User: Which surface of the target, an ASCH domain-containing protein from Candidatus Pacearchaeota, does this nanobody cover?

Target: MKIKSSKPIGKIVKGDKMKVNGKELVVDAHYVFEDYKTTKEMLIELYDPKAKEDAGDFQLRYFDDQVEDTIKFYELKVIVYEDVEIKSLEW

Starting nanobody: QLQLVESGGGLVQAGGSLRLSCTASGSYHRIGWFRQGPGKEREFVAVIKSSTGRKYYVDSVKGRFTISRDNAKNTLYLQMNSLKSEDTAVYYCAAVTRWGGTDFDYWGKGTRVTVSS

This is the structural model for those sequences.
Amino acid sequence: MKIKSSKPIGKIVKGDKMKVNGKELVVDAHYVFEDYKTTKEMLIELYDPKAKEDAGDFQLRYFDDQVEDTIKFYELKVIVYEDVEIKSLEW
Amino acid sequence: QLQLVESGGGLVQAGGSLRLSCTASGSYHRIGWFRQGPGKEREFVAVIKSSTGRKYYVDSVKGRFTISRDNAKNTLYLQMNSLKSEDTAVYYCAAVTRWGGTDFDYWGKGTRVTVSS
């Protein structure tokens, strides 16, 4: 997995751009998904502004103490998020 | 805590149209429609994500049904056109309220749609 970052992932906010596997996505939200006290599972909601209405919703999830080792990418398939292998990630 | 109240069901002839409404008493992340036909399992019909407005449909209704929202009234709609007898069902409004989740955790009581041939 190739990662290129312009700032700490925790500083990503609504409206920022991220590129995942070459696809440019826009950040819709960034929040705590679960708080395990010793670590937090974080969630970034993303969308593809070029996609049609029935496609283009995504999530990144990661644990904030081990970002690179734990980050996962998901695509919304109708009503279920399915994981997608990350090959490259840029923000 | 979230309440969902459907309305607009009724009897309609095949080829006709009907509009269902669902008023929500609070916030959600995704809201949509499911249906259960006579003797069948409940099936997904359509959903909209509140933050982006993106919409997803089951293939059998694409081009015939349109999901939409009026945010000021916190009301979800399902416009059903070109109705067929197989669209006969109880239609349920359902919502996902947990952040990032996909589980529909709140459900309305349903509104009955009967499509006569």

Model: It covers several strands and two loops, one spanning target D48 to G56 and the other carrying V78 and I79. Numbering is sequential along each chain and follows no antibody scheme. Every structure and outcome here is computed; nothing is measured.

User: What does R54D do in the first round?

Model: Binder R54 hydrogen-bonds to the backbone of target D48, A51, K52 and A55, and forms a salt bridge with D57. Computed binding goes down sharply, and no reliable pose emerges. Aspartate cannot donate those bonds and is probably repelled by the acidic loop. The start remains the baseline, the best design so far.

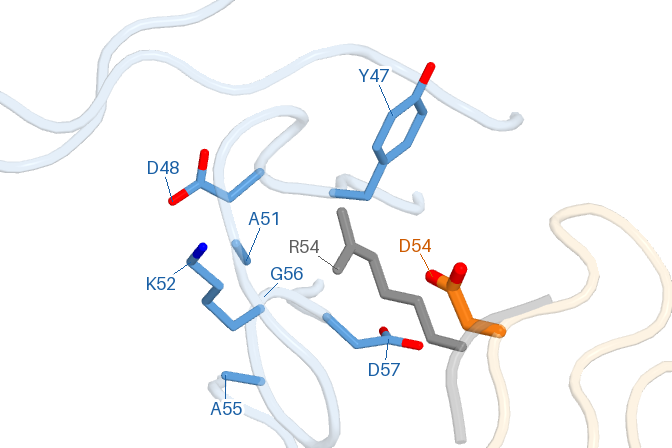
R54D beside target D48, A51, K52, A55 and D57, with the old side chain gray, the new one orange and target residues blue. The close-ups each come from a single predicted structure, whose polar contacts are dashed; the text follows the consensus of the predictions, so the two can differ.

User: What about R30L with G101D?

Model: Binder R30 grazes target L76, V78, I79 and Y81, while binder G101 grazes target F33. The pair is expected to reduce affinity. The binder's placement becomes uncertain, and neither substitution can be blamed individually.

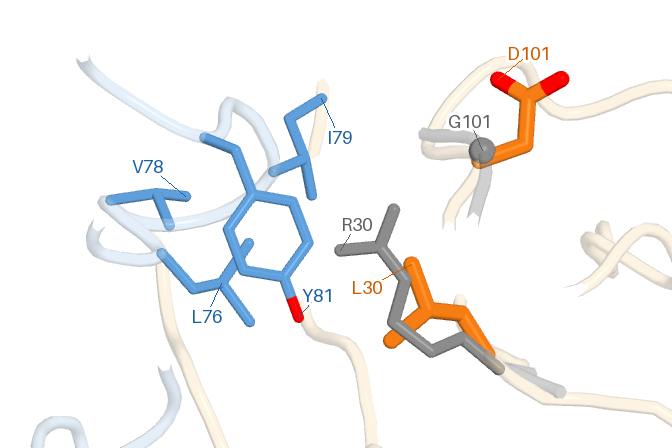
R30L and G101D, with target L76, V78, I79 and Y81.

User: And R30K with Y56H?

Model: Binder R30 has those same light contacts; binder Y56 rests against target D54, L76 and V78 and hydrogen-bonds to D57. The predicted effect is negative, with no dependable pose. Lysine keeps the charge, so arginine's shape or tyrosine's packing may be what is missing.

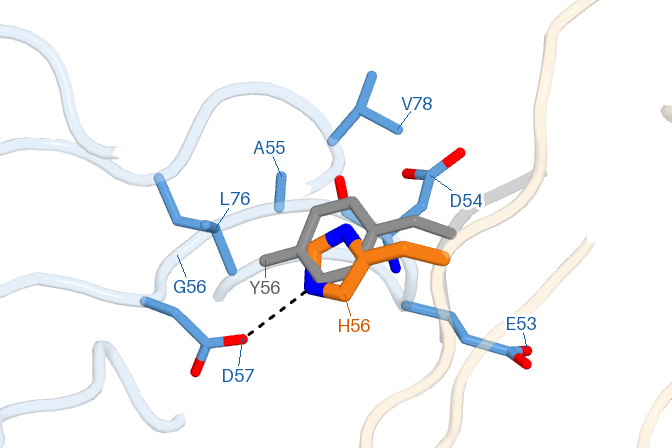
Y56H near target D54, D57, L76 and V78.

User: How does W99F fare?

Model: Binder W99 lies against target Y31. The substitution is expected to enhance affinity and joins the baseline. Phenylalanine keeps that contact. Binder R30 gains packing with target L76 and a bond to V78's backbone, and binder R98 bonds to target F33's backbone, although binder T102 leaves target I79. The smaller ring may let its neighbours settle differently.

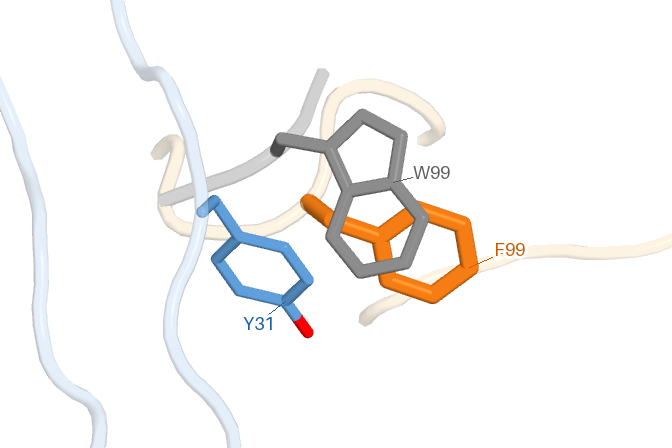
W99F beside target Y31.

User: What happens with V47L?

Model: Binder V47 only brushes target V78 and I79. Computed binding goes down. Leucine packs against target I79, but binder R30, R54 and Y56 lose contacts with target V78, D57 and A55, respectively. The added bulk probably nudges the interface out of alignment.

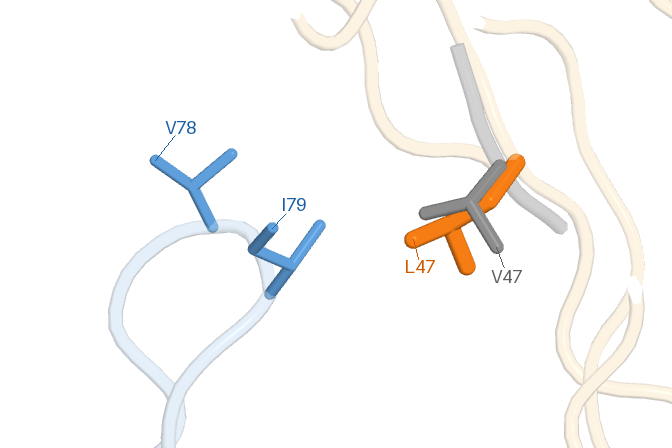
V47L beside target V78 and I79.

User: And R30S?

Model: In this baseline, binder R30 leans on target L76 and hydrogen-bonds to the backbone of V78 and I79. The predicted effect is strongly negative, leaving no trustworthy pose. Serine is presumably too short to reach that loop.

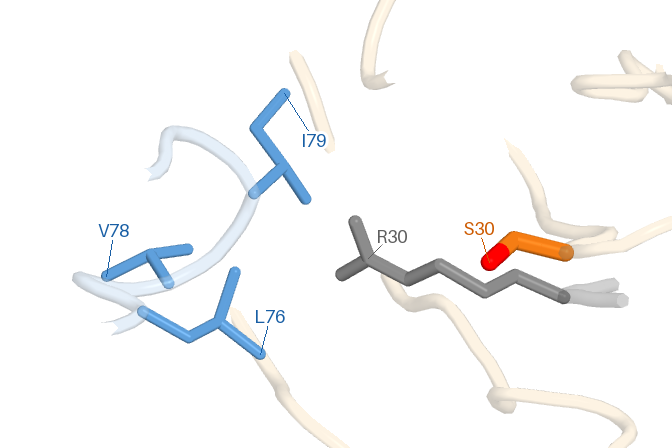
R30S near target L76, V78 and I79.

User: What does the H29Y round show?

Model: Binder H29 hydrogen-bonds to target E45, on a strand. Computed binding goes up, and H29Y is carried forward. Tyrosine packs against target E45 and hydrogen-bonds to E45, Q59 and Y81, so its longer reach plausibly ties these strand residues together. Binder G100 also gains a backbone bond to target R61, and binder F104 meets target I79.

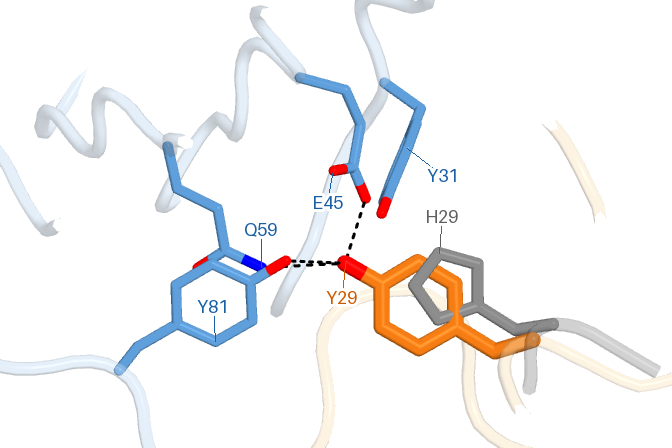
H29Y among target Y31, E45, Q59 and Y81.

User: What about R98K?

Model: Binder R98 lies against target F33, bonds to its backbone and forms a salt bridge with E34. Predicted affinity is about the same, so the baseline stays. Lysine preserves these interactions, suggesting that either long, positive side chain serves.

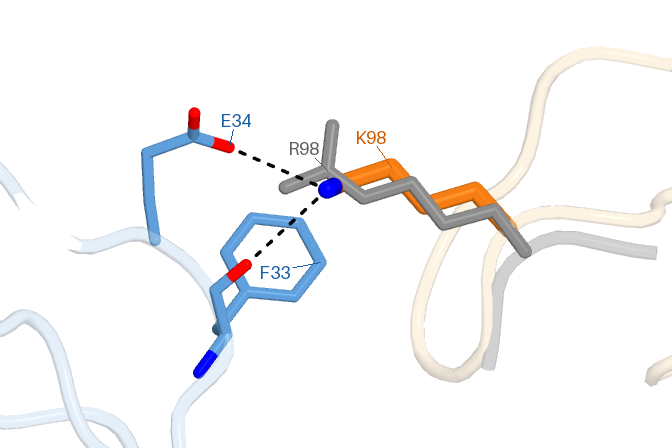
R98K beside target F33 and E34.

User: And S51M together with Y56K?

Model: Binder S51 hydrogen-bonds to target D28, and binder Y56 sits against target D54 and V78. Computed binding holds roughly level, and neither is kept. Methionine loses the hydrogen bond, while lysine retains the packing and bonds to target D54's backbone. Binder R54 also trades target D48 for E53. Gains and losses may cancel.

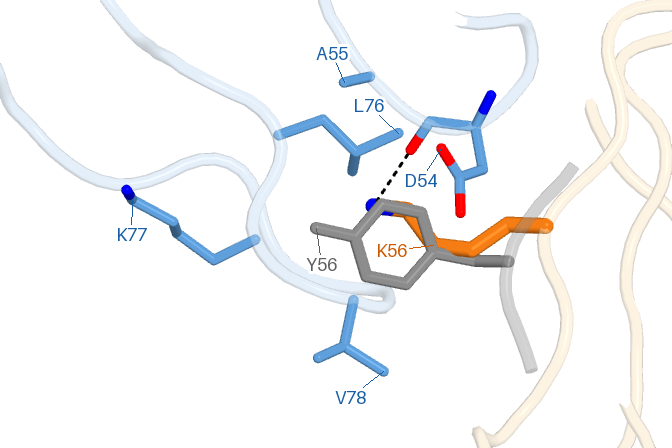
Y56K near target D54 and V78.

User: What does K49R do?

Model: Binder K49 forms salt bridges with target E45 and D57 and hydrogen-bonds to Y81. The predicted effect is neutral, so lysine stays. Arginine keeps both bridges and adds one to target D28 but loses the Y81 bond, apparently an even exchange.

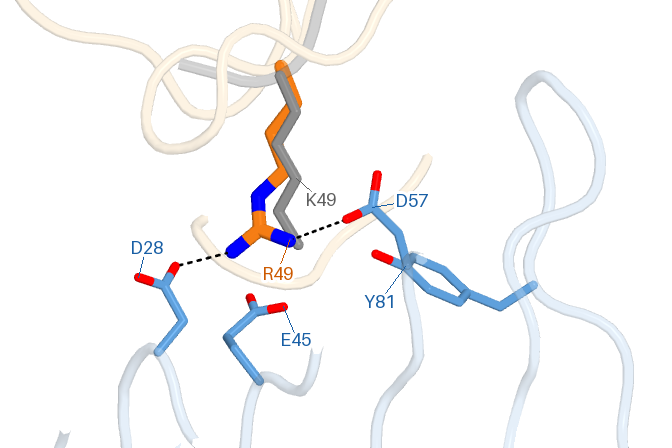
K49R among target D28, E45, D57 and Y81.

User: How about S51H with R98F?

Model: Binder S51 bonds to target D28, and binder R98 engages target F33 and E34. The pair is expected to reduce affinity greatly. Neither new residue keeps a stable contact. Losing polar links at both sites probably matters, but their contributions cannot be separated.

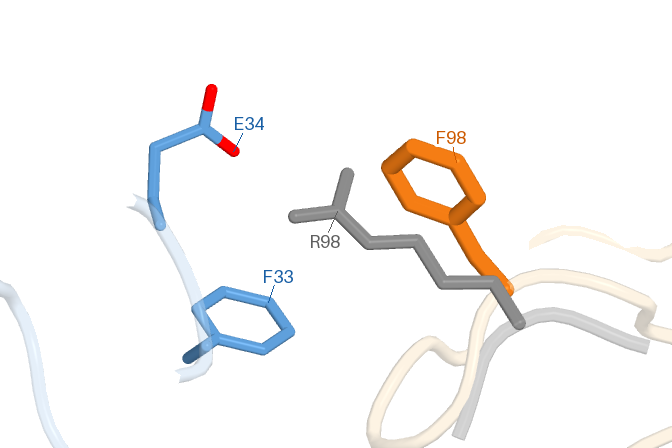
R98F near target F33 and E34.

User: And R54E with F99L?

Model: Binder R54 bonds to the backbone of target D48, K52 and A55, and binder F99 touches target Y31. Computed binding goes down steeply, without a credible pose. An acid facing the acidic loop echoes R54D, though removing the aromatic ring may contribute.

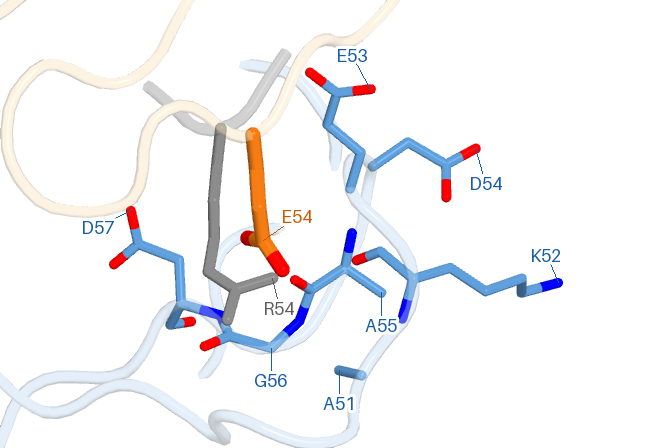
R54E laid onto the earlier design's pose, near target K52, E53, D54, A55 and D57.

User: What comes of Y56V with F99W?

Model: Binder Y56 contacts target D54 and V78, and binder F99 contacts target Y31. The predicted effect is positive, and both enter the baseline. The new residues keep those partners, while binder R54 and K55 gain hydrogen bonds with target E53. Compact valine may let that loop approach more closely. Tryptophan trailed phenylalanine earlier, but this round isolates neither substitution.

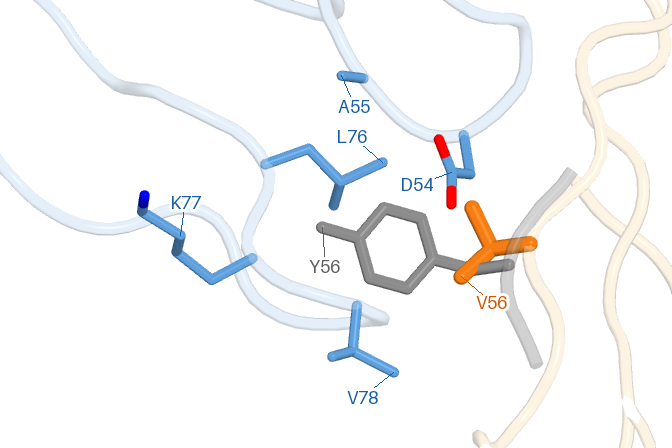
Y56V near target D54 and V78.

User: What about R54G with F104Y?

Model: Binder R54 now bonds to the backbone of target K52, E53 and A55, and binder F104 rests on target I79. The predicted effect is heavily negative. Tyrosine still meets I79, but glycine has no lasting contact, and binder R30 and K49 lose bonds to target I79 and Y81, respectively. Losing arginine's hold on the loop is the likelier cause, though untested alone here.

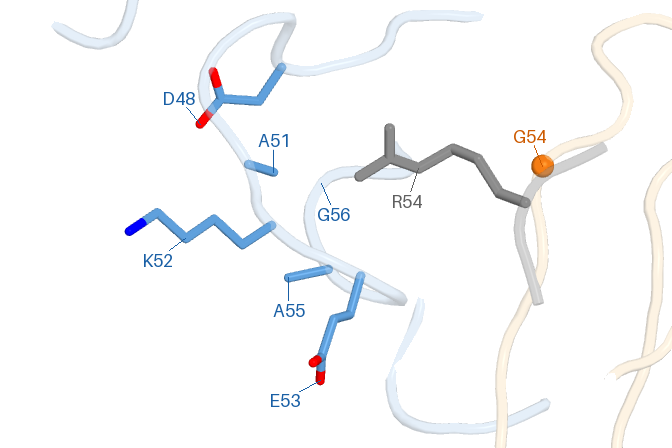
R54G beside target K52, E53 and A55.

User: And W99I?

Model: Binder W99 again lies against target Y31. Computed binding goes down substantially. Isoleucine still touches Y31, and binder R30 shifts its packing from target I79 to L76. These contacts do not explain so large a drop; a flat ring may simply fit better than a branched chain.

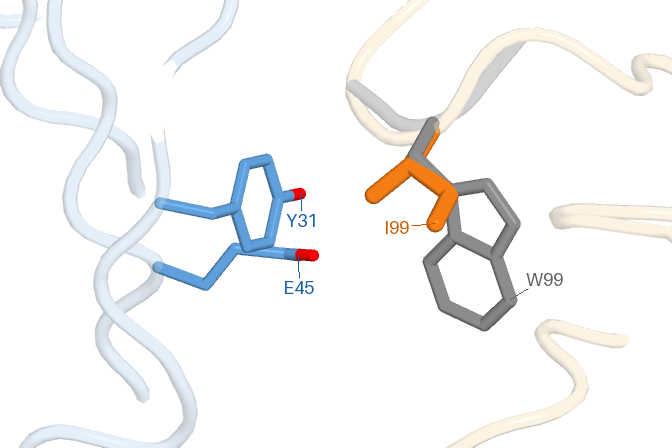
W99I near target Y31 and E45.

User: How does K55R compare?

Model: Binder K55 packs against target E53 and shares a backbone hydrogen bond with it. Expected affinity is essentially unchanged, and the baseline stands. Arginine keeps both and adds a salt bridge to E53, whose benefit may be offset by the cost of shedding water.

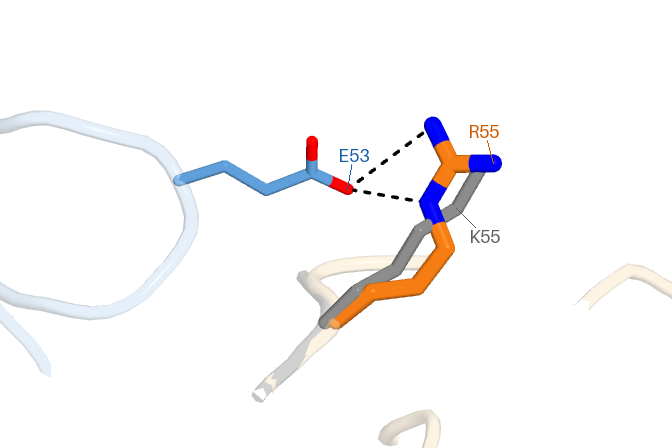
K55R beside target E53.

User: What about Y29H with W99P?

Model: Binder Y29 bonds to target E45, Q59 and Y81, and binder W99 meets target Y31. This pair is expected to reduce affinity. Histidine keeps only the E45 bond, proline still touches Y31, and binder R30 and K49 rearrange their contacts. The thinner hydrogen-bond network probably contributes, but the contacts leave unclear why the loss is smaller than with W99I.

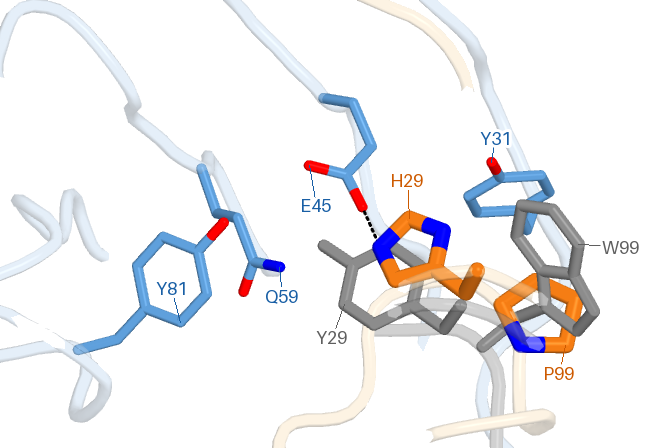
Y29H and W99P, with target Y31, E45, Q59 and Y81.

User: And Y29D?

Model: Binder Y29 has that same network with target E45, Q59 and Y81. Computed binding goes down sharply, and the binder cannot be placed reliably. Aspartate likely falls short of those partners while bringing negative charge near E45.

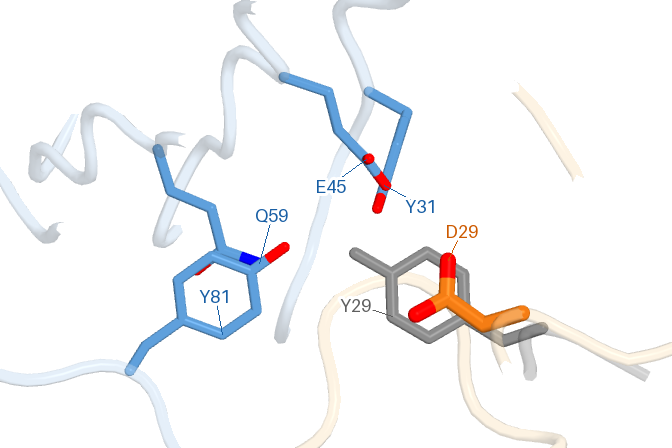
Y29D near target E45, Q59 and Y81.

User: Which design ranks highest overall?

Model: The baseline carrying H29Y and Y56V, with tryptophan back at position 99. Its predicted binding is far better than the start's, and its interface is modelled with confidence.

Final nanobody: QLQLVESGGGLVQAGGSLRLSCTASGSYYRIGWFRQGPGKEREFVAVIKSSTGRKVYVDSVKGRFTISRDNAKNTLYLQMNSLKSEDTAVYYCAAVTRWGGTDFDYWGKGTRVTVSS

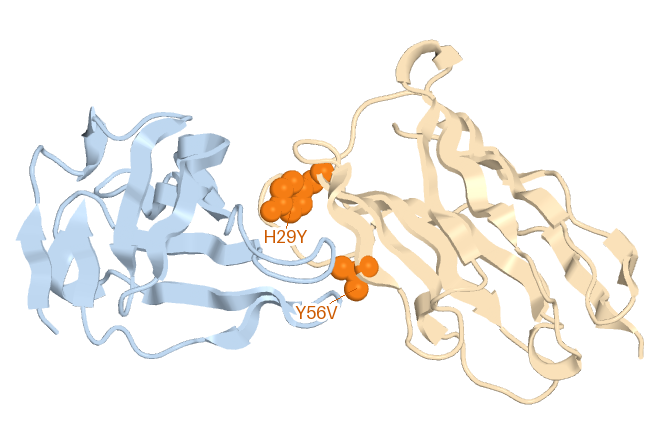
The final complex, with the target pale blue, the binder pale orange, and the H29Y and Y56V side chains as orange spheres.

User: So what does this target want from a binder?

Model: The predictions favor long, positive side chains facing its acidic residues and loop backbones. Binder R54 holds the loop around target E53, and binder R30 holds the backbone at target I79. Lysine or arginine serves at binder 49, 55 and 98, facing target E45 and D57, E53, and E34, respectively.

On the strands, they favor tyrosine at binder 29, linking target E45, Q59 and Y81, and an aromatic ring at binder 99 against target Y31. Beside target V78 and I79, valine is preferred to leucine at binder 47, and valine suits binder 56, at least alongside binder W99.

They argue against acids at binder 29 or 54, very short side chains at 30 or 54, and isoleucine at 99. An extra salt bridge alone need not improve predicted affinity.